# Fitting an antibody to a DED domain-containing protein

The target, a DED domain-containing protein from Didymodactylos carnosus, poses a mixed chemical problem. Its helices present charged side chains beside hydrophobic ones, next to the chain's N-terminus, so a binder must cover nonpolar surface while accommodating charge. All structures here are computed, and the binding outcomes are judged from those models rather than measured.

Target sequence: MANINFKLRALLLDIENQLSDSNITDLCFLLGDDVPRRVLDACKKDQSMREVWETLFSCRKITPDNVTYLIERFEQINRMDLAARLRQFCHIPFSSTVSTVPTRTPSSPARATTTNELFYQRNPPNSS

Starting antibody Fv: VH: EVKLQESGPSLVKPSQTLSLTCSVTGDSVSSGDWSWIRQFPGNRLEYMGFVFFDVLNFYNPSLKSRISITRDTSKNQYYLDLNSVTTEDTAVYYCANDDDDYWGQGTTVTVSS VL: DIELTQSPATLSVTPGNSVSISCRASQSLTDSDGDEEIFWYQQKSHESPRLLIKYASELVSGIPSRFSGSGSGTDFTLSINSVETEDLAVYFCQQGSGTLITFGGGTKLEIK

In silico complex, binder last:
Amino acid sequence: MANINFKLRALLLDIENQLSDSNITDLCFLLGDDVPRRVLDACKKDQSMREVWETLFSCRKITPDNVTYLIERFEQINRMDLAARLRQFCHIPFSSTVSTVPTRTPSSPARATTTNELFYQRNPPNSS
Amino acid sequence: EVKLQESGPSLVKPSQTLSLTCSVTGDSVSSGDWSWIRQFPGNRLEYMGFVFFDVLNFYNPSLKSRISITRDTSKNQYYLDLNSVTTEDTAVYYCANDDDDYWGQGTTVTVSS
Amino acid sequence: DIELTQSPATLSVTPGNSVSISCRASQSLTDSDGDEEIFWYQQKSHESPRLLIKYASELVSGIPSRFSGSGSGTDFTLSINSVETEDLAVYFCQQGSGTLITFGGGTKLEIK
């Protein structure tokens, strides 16, 4: 009934309900390189991350097997609790046998999750 | 082999809390996707919510203020609590594991004065 | 969220004939990977639902090959070739593409 993509969407909606208005404002600032200004302006005005999440899915900054992009942003706004939930989500092991997907040519590479320790130690460049 | 079985009262009065138990054998409730679904008279199915590992509890927005799904790993059970019931909550209640299509047999709950 | 409309509501068939059940979604069920987020269930009288078809067309292990699924986007079909008397049931489609899991209203298959 609820596949892993649904579970990720549901997790993000639940996380959104735990964000303060200042958390949303700070996230929109950090997302400026990857989310169009129009979407960020709507997000701040409506206090809703819905279009932001959809943008990040569409450009594949977030997938069920790689949410490192969001983990880092939540850490930067001092929401370590939400970053930990996202780490736990990616640690769930059922889909690790992905090589059983056969002949179909999916448009996305279903690669193994990258190690993210280097990512966590690096601040993203400002300016884009 | 995973088996699920619902238990609880068959009759609940309006304004009370409906409390149901799902007993699970053959798998651990601490891992996986454990859900509640109900079926109204006339066959309409409604997804109520799930608990997913220690990461996420999901609730149908129409029930969000009244529903809670919890678990007890020592008993290998998970629970439905639905507050402030009305006659519109009369249904067959199923517990299920969404990942592997395991369902309980269902338990009929009638809400009546 | 996403509304599913099944048709017909009731369907009568003579054993050995084939039938099709339609499910129409109010929005596309195609995810970003191109997968159709629709599932088909069978429910016999006094039983819980049983999953038949995943992702529009993937037959579940142990389900007879006379069952098949097809469609994309908003229009989906469950087909039963050479209906048997044991196929008497209500059939449901279910979607997982929106922010809520929803079911179709069901199609009752009757055997003549």

HC and LC mark the binder's heavy and light chains, each numbered sequentially. Residues without a chain label belong to the target. Each variant is compared with the parent sequence, the best design up to that point.

## 1. HC F52D and LC S97T

Problem: What do HC F52D in CDR-H2 and LC S97T in CDR-L3 do together?

Solution: They are predicted to weaken binding, and the parent stays. HC F52 lies against K7, F89, I92 and F94, whereas aspartate holds no steady contact. Either residue at LC 97 only grazes R9. Trading a ring for a charge beside hydrophobic residues is the likely cost, though the substitutions are not separated.

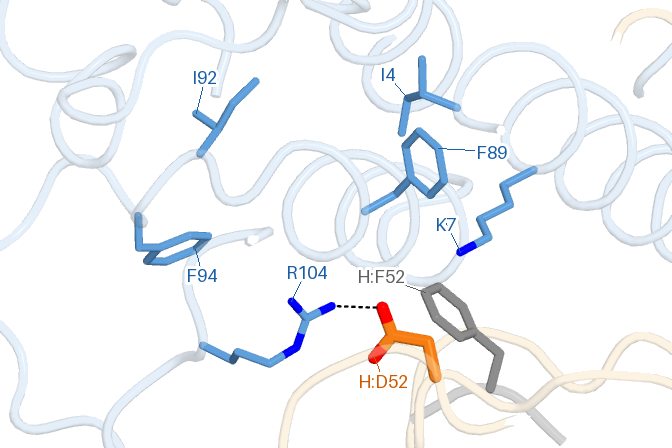
HC F52D near K7, F89, I92 and F94, with the old side chain gray, the new one orange and target residues blue. Here and below, any dashes link polar atoms that lie close in one sampled model; a bond that most other predictions lack is treated as absent in the text.

## 2. LC D31R and LC S97G

Problem: How does the design respond to LC D31R in CDR-L1 with LC S97G?

Solution: Predicted affinity rises, making this the new parent. LC R31 packs against N5 and hydrogen-bonds to it, where aspartate hardly reached. LC G97 remains marginal to R9, and the shifted pose lets HC D98 hydrogen-bond to the A2 backbone. Either substitution could be responsible.

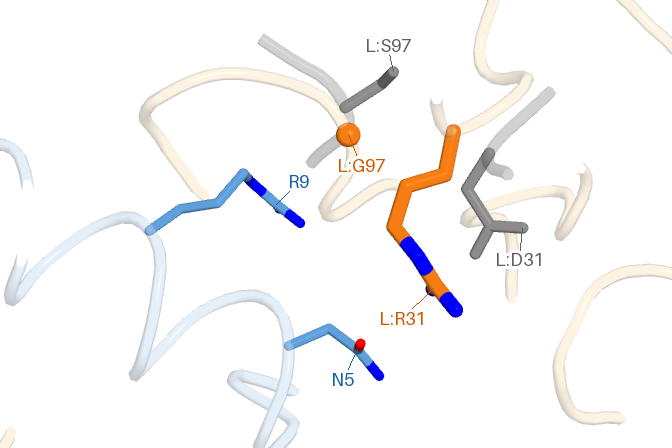
LC D31R and LC S97G with N5 and R9.

## 3. HC D33E and LC D35Y

Problem: What follows from HC D33E in CDR-H1 and LC D35Y in CDR-L1?

Solution: The variant is far less likely to bind, by the model, and is dropped. In the parent, HC D33 forms a salt bridge with K7, while LC D35 has no stable partner. Glutamate keeps the charge but lengthens the side chain, and tyrosine adds bulk. With no reliable pose, the cause stays uncertain.

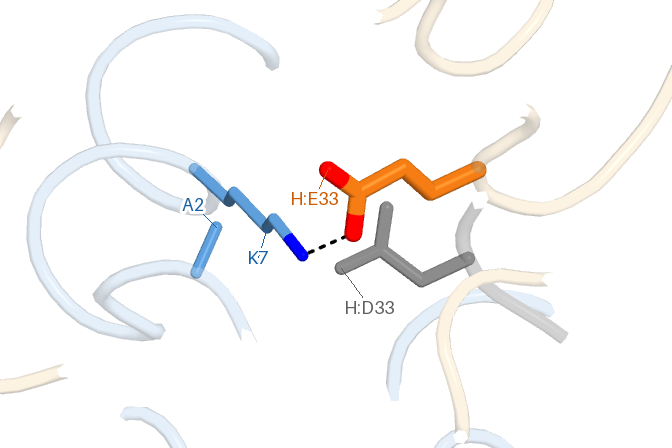
HC D33E with A2 and K7.

## 4. LC K54R

Problem: Does the framework substitution LC K54R matter?

Solution: Predicted affinity is essentially unchanged, so the parent is retained. Both residues are positively charged, and neither engages the target steadily.

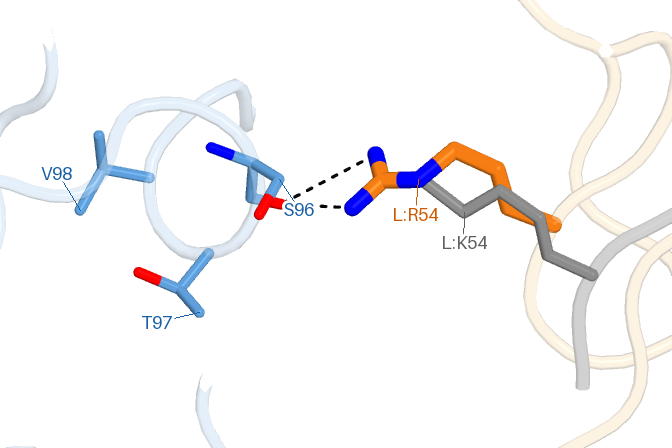
LC K54R with S96, T97 and V98.

## 5. LC R31F

Problem: What happens when LC R31F puts an aromatic ring in CDR-L1?

Solution: The modelled interaction stays about as strong, and lysine aside from this site is untouched; the parent keeps its arginine. Phenylalanine gives up the hydrogen bond to N5 but packs against N5 and F57, while LC E37 gains a hydrogen bond to N5. These changes may offset one another.

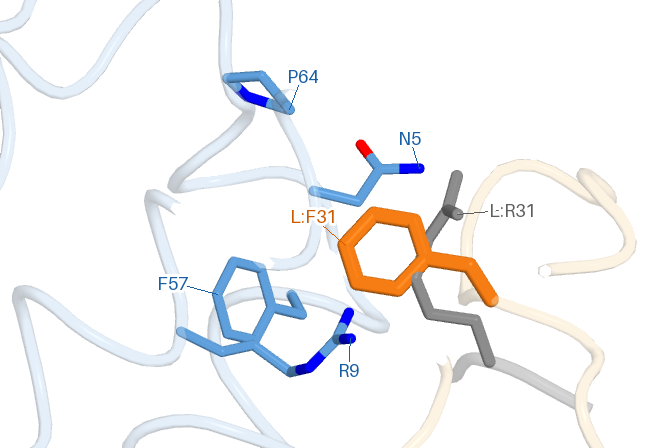
LC R31F with N5, R9 and F57.

## 6. LC Q94I and LC G97L

Problem: How does CDR-L3 fare with LC Q94I and LC G97L?

Solution: The pair is expected to reduce affinity sharply and is discarded. LC Q94 rests against M1 and hydrogen-bonds to its backbone, a bond that isoleucine's side chain cannot make. Leucine adds bulk where glycine only skims R9. The model finds no convincing pose, leaving either explanation open.

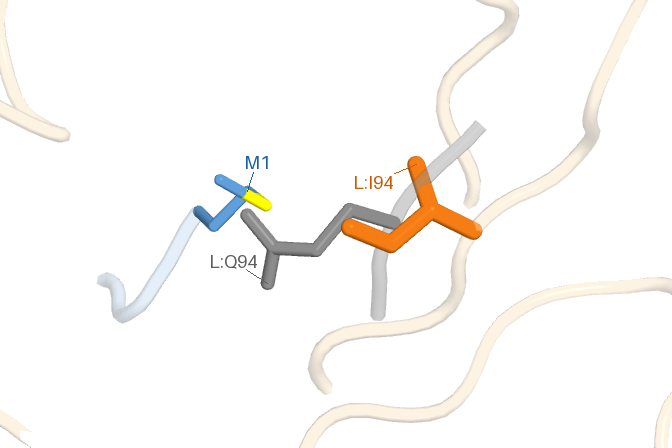
LC Q94I with M1.

## 7. LC R31N and LC T99Y

Problem: What comes of combining LC R31N with LC T99Y in CDR-L3?

Solution: The modelled interaction gets stronger, and both substitutions enter the parent. LC T99 contacts L13, whereas tyrosine spans R9, L13 and E54 and hydrogen-bonds to E54. A ring with a hydroxyl suits such a mixed surface. LC N31 loses most of arginine's hold on N5, so tyrosine is the more plausible contributor, although it is not tested alone.

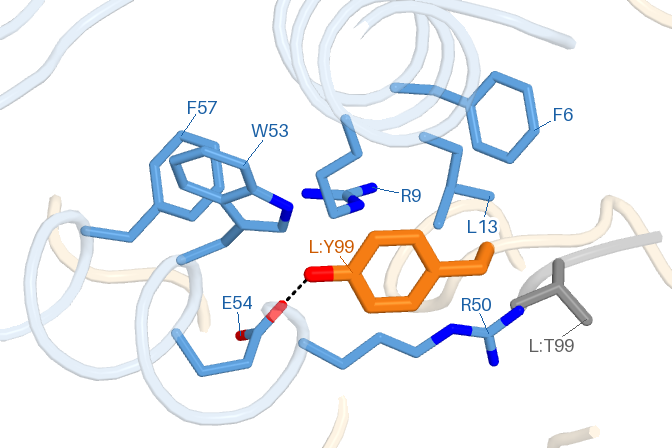
LC T99Y with R9, L13, R50 and E54.

## 8. LC G97W

Problem: What is the effect of LC G97W on its own?

Solution: Predicted affinity falls steeply, and glycine stays. Tryptophan makes no more than glancing contact with R9. The pose shifts, costing LC Y55 its hydrogen bond to N3 and LC Y99 its packing on E54. The loop may need a small or flexible residue here to position its neighbors.

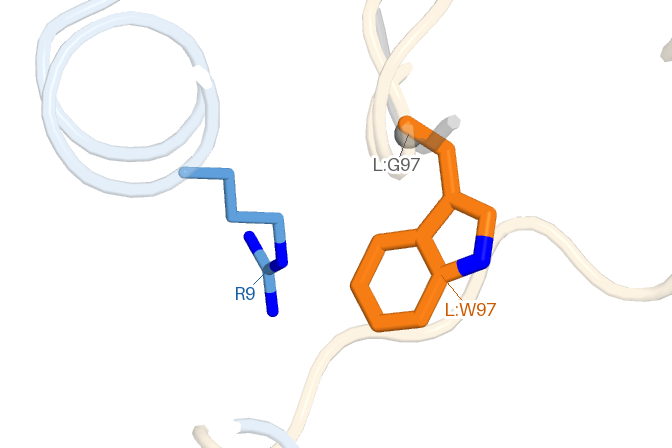
LC G97W with R9, the old binder laid onto the new pose.

## 9. HC D54I and HC F58S

Problem: How do HC D54I and HC F58S affect CDR-H2?

Solution: They are predicted to weaken binding greatly and are not kept. HC 54 only brushes Q88, before and after. HC F58 covers F6 and A10, but serine scarcely reaches A10, and HC V55 also loses F89. Removing the ring probably matters, though replacing the charge at HC 54 could contribute.

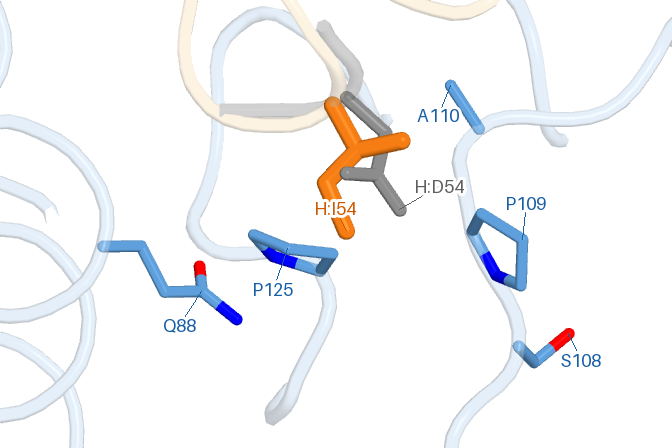
HC D54I with Q88, the old binder laid onto the new pose.

## 10. LC L100S

Problem: What does LC L100S do in CDR-L3?

Solution: The variant is about as likely to bind, by the model, and the parent stands. Leucine and serine both make only slight contact with F6, suggesting that there is little packing to lose.

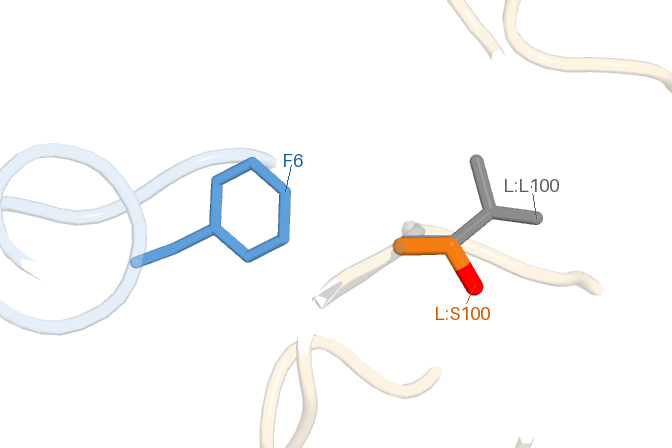
LC L100S with F6.

## 11. HC D99E

Problem: How does lengthening an acid in CDR-H3, through HC D99E, play out?

Solution: Predicted affinity holds level, and aspartate is retained. Both acids form a salt bridge with K7, which apparently tolerates either length.

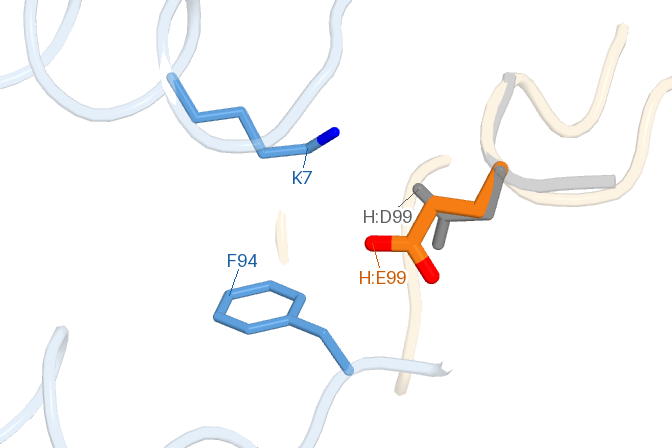
HC D99E with K7 and F94.

## 12. HC D99W and LC G97Y

Problem: What results from the aromatic pair HC D99W and LC G97Y?

Solution: The modelled interaction gets much weaker, so the parent remains. No dependable pose emerges. Tryptophan cannot supply the salt bridge to K7, and tyrosine brings bulk to LC 97, where tryptophan alone already fared badly. The loss therefore cannot be assigned to HC 99.

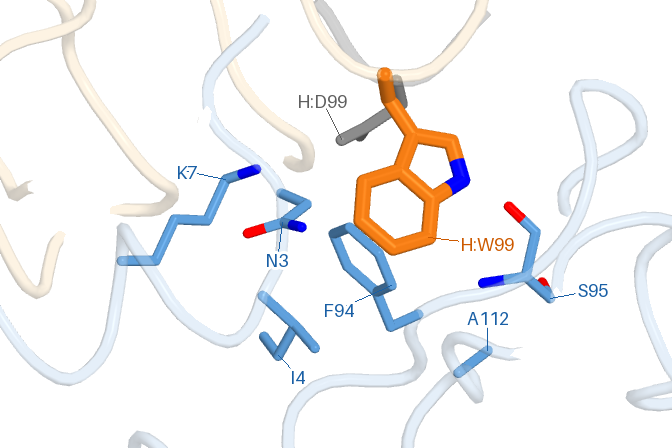
HC D99W with N3, I4, K7 and F94, the variant laid onto the earlier design's pose.

## 13. HC D33S

Problem: What happens when HC D33S places a small, neutral residue in CDR-H1?

Solution: It is expected to enhance affinity and joins the parent. Serine gives up aspartate's salt bridge and packing with K7, only grazing K7 and Y120. In the shifted pose, HC F52 and HC F53 pack against Y120, and HC D98 gains a backbone hydrogen bond with M1 as LC Q94 loses its own. The smaller residue may make room for Y120, while HC D99 still pairs with K7.

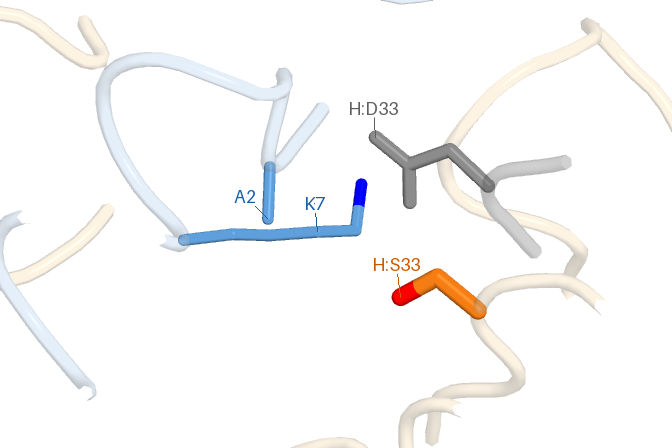
HC D33S with A2 and K7.

## 14. LC S32N and LC L100F

Problem: How does the design fare with LC S32N in CDR-L1 and LC L100F?

Solution: Predicted affinity falls, and neither is adopted. LC S32 hydrogen-bonds to R60, whereas asparagine packs against F57 instead. LC F100, like leucine, hardly meets F6. HC F52, HC F53 and HC D99 also lose their contacts with Y120, which the local changes do not readily explain.

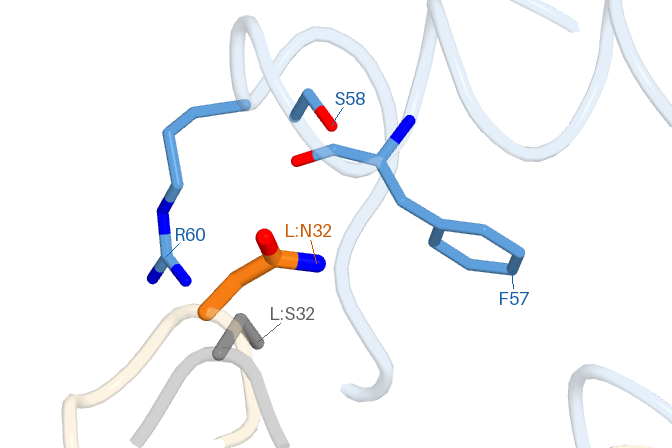
LC S32N with F57, S58 and R60.

## 15. HC G26A and HC S35I

Problem: What do HC G26A and HC S35I do in CDR-H1?

Solution: The variant is less likely to bind, by the model, and the parent is kept. HC 26 loses a faint contact with P125, and HC 35 one with M1. HC I37 and HC Y47 also lose M1, and HC F50 loses A2. Isoleucine may crowd the pocket for the N-terminus, but alanine's part is unresolved.

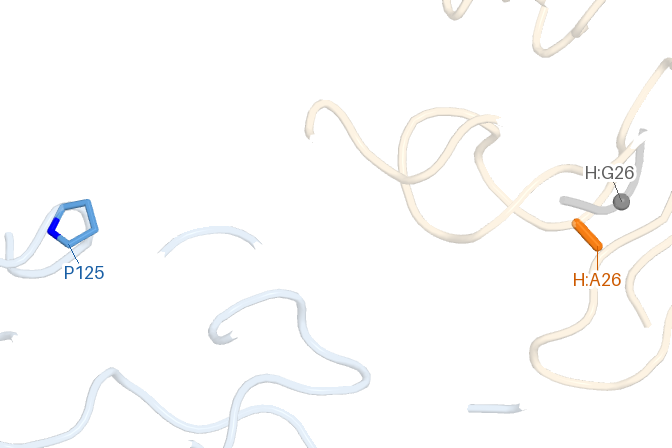
HC G26A with P125.

## What this target wants from a binder

The best design comes from variant 13. It carries HC D33S, LC D31N, LC S97G and LC T99Y, and is predicted to bind far more strongly than the start, with a confidently modelled interface.

Final sequence: VH: EVKLQESGPSLVKPSQTLSLTCSVTGDSVSSGSWSWIRQFPGNRLEYMGFVFFDVLNFYNPSLKSRISITRDTSKNQYYLDLNSVTTEDTAVYYCANDDDDYWGQGTTVTVSS VL: DIELTQSPATLSVTPGNSVSISCRASQSLTNSDGDEEIFWYQQKSHESPRLLIKYASELVSGIPSRFSGSGSGTDFTLSINSVETEDLAVYFCQQGGGYLITFGGGTKLEIK

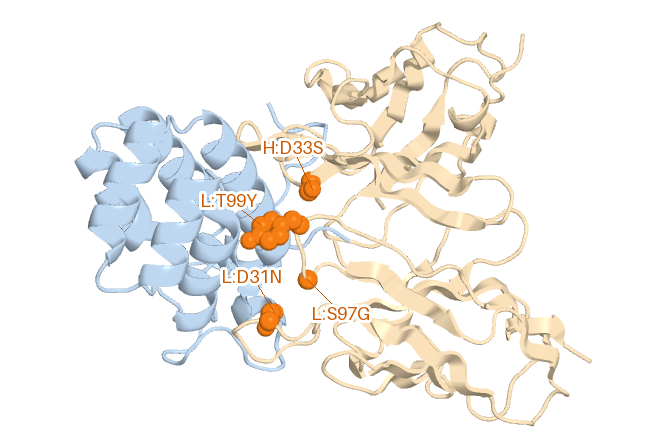
The whole final complex, with the target pale blue, the binder pale orange and side chains that differ from the start as orange spheres.

The predictions favor a largely hydrophobic pocket for M1, formed by HC I37, HC Y47, HC W103, LC Q94 and LC F103. They also favor nonpolar cover from CDR-H2: HC F50 and HC F58 over F6, HC L56 over L11, and HC F52, HC F53 and HC V55 across F89, I92 and Y120. Tyrosine at LC 99 suits the mixed patch of R9, L13 and E54.

Around this core, the models favor an acid at HC 99 for K7, small neutral serine at HC 33, and LC S32 and LC D33 facing R60. HC D27, HC D99 and HC D100 pair with R122 in the final model. LC 31 and LC 54 appear more forgiving.

The clearest thing to avoid is bulk at LC 97. On evidence from paired substitutions only, the predictions also discourage removing the rings at HC 52 and HC 58 or placing isoleucine at HC 35 or LC 94, beside M1.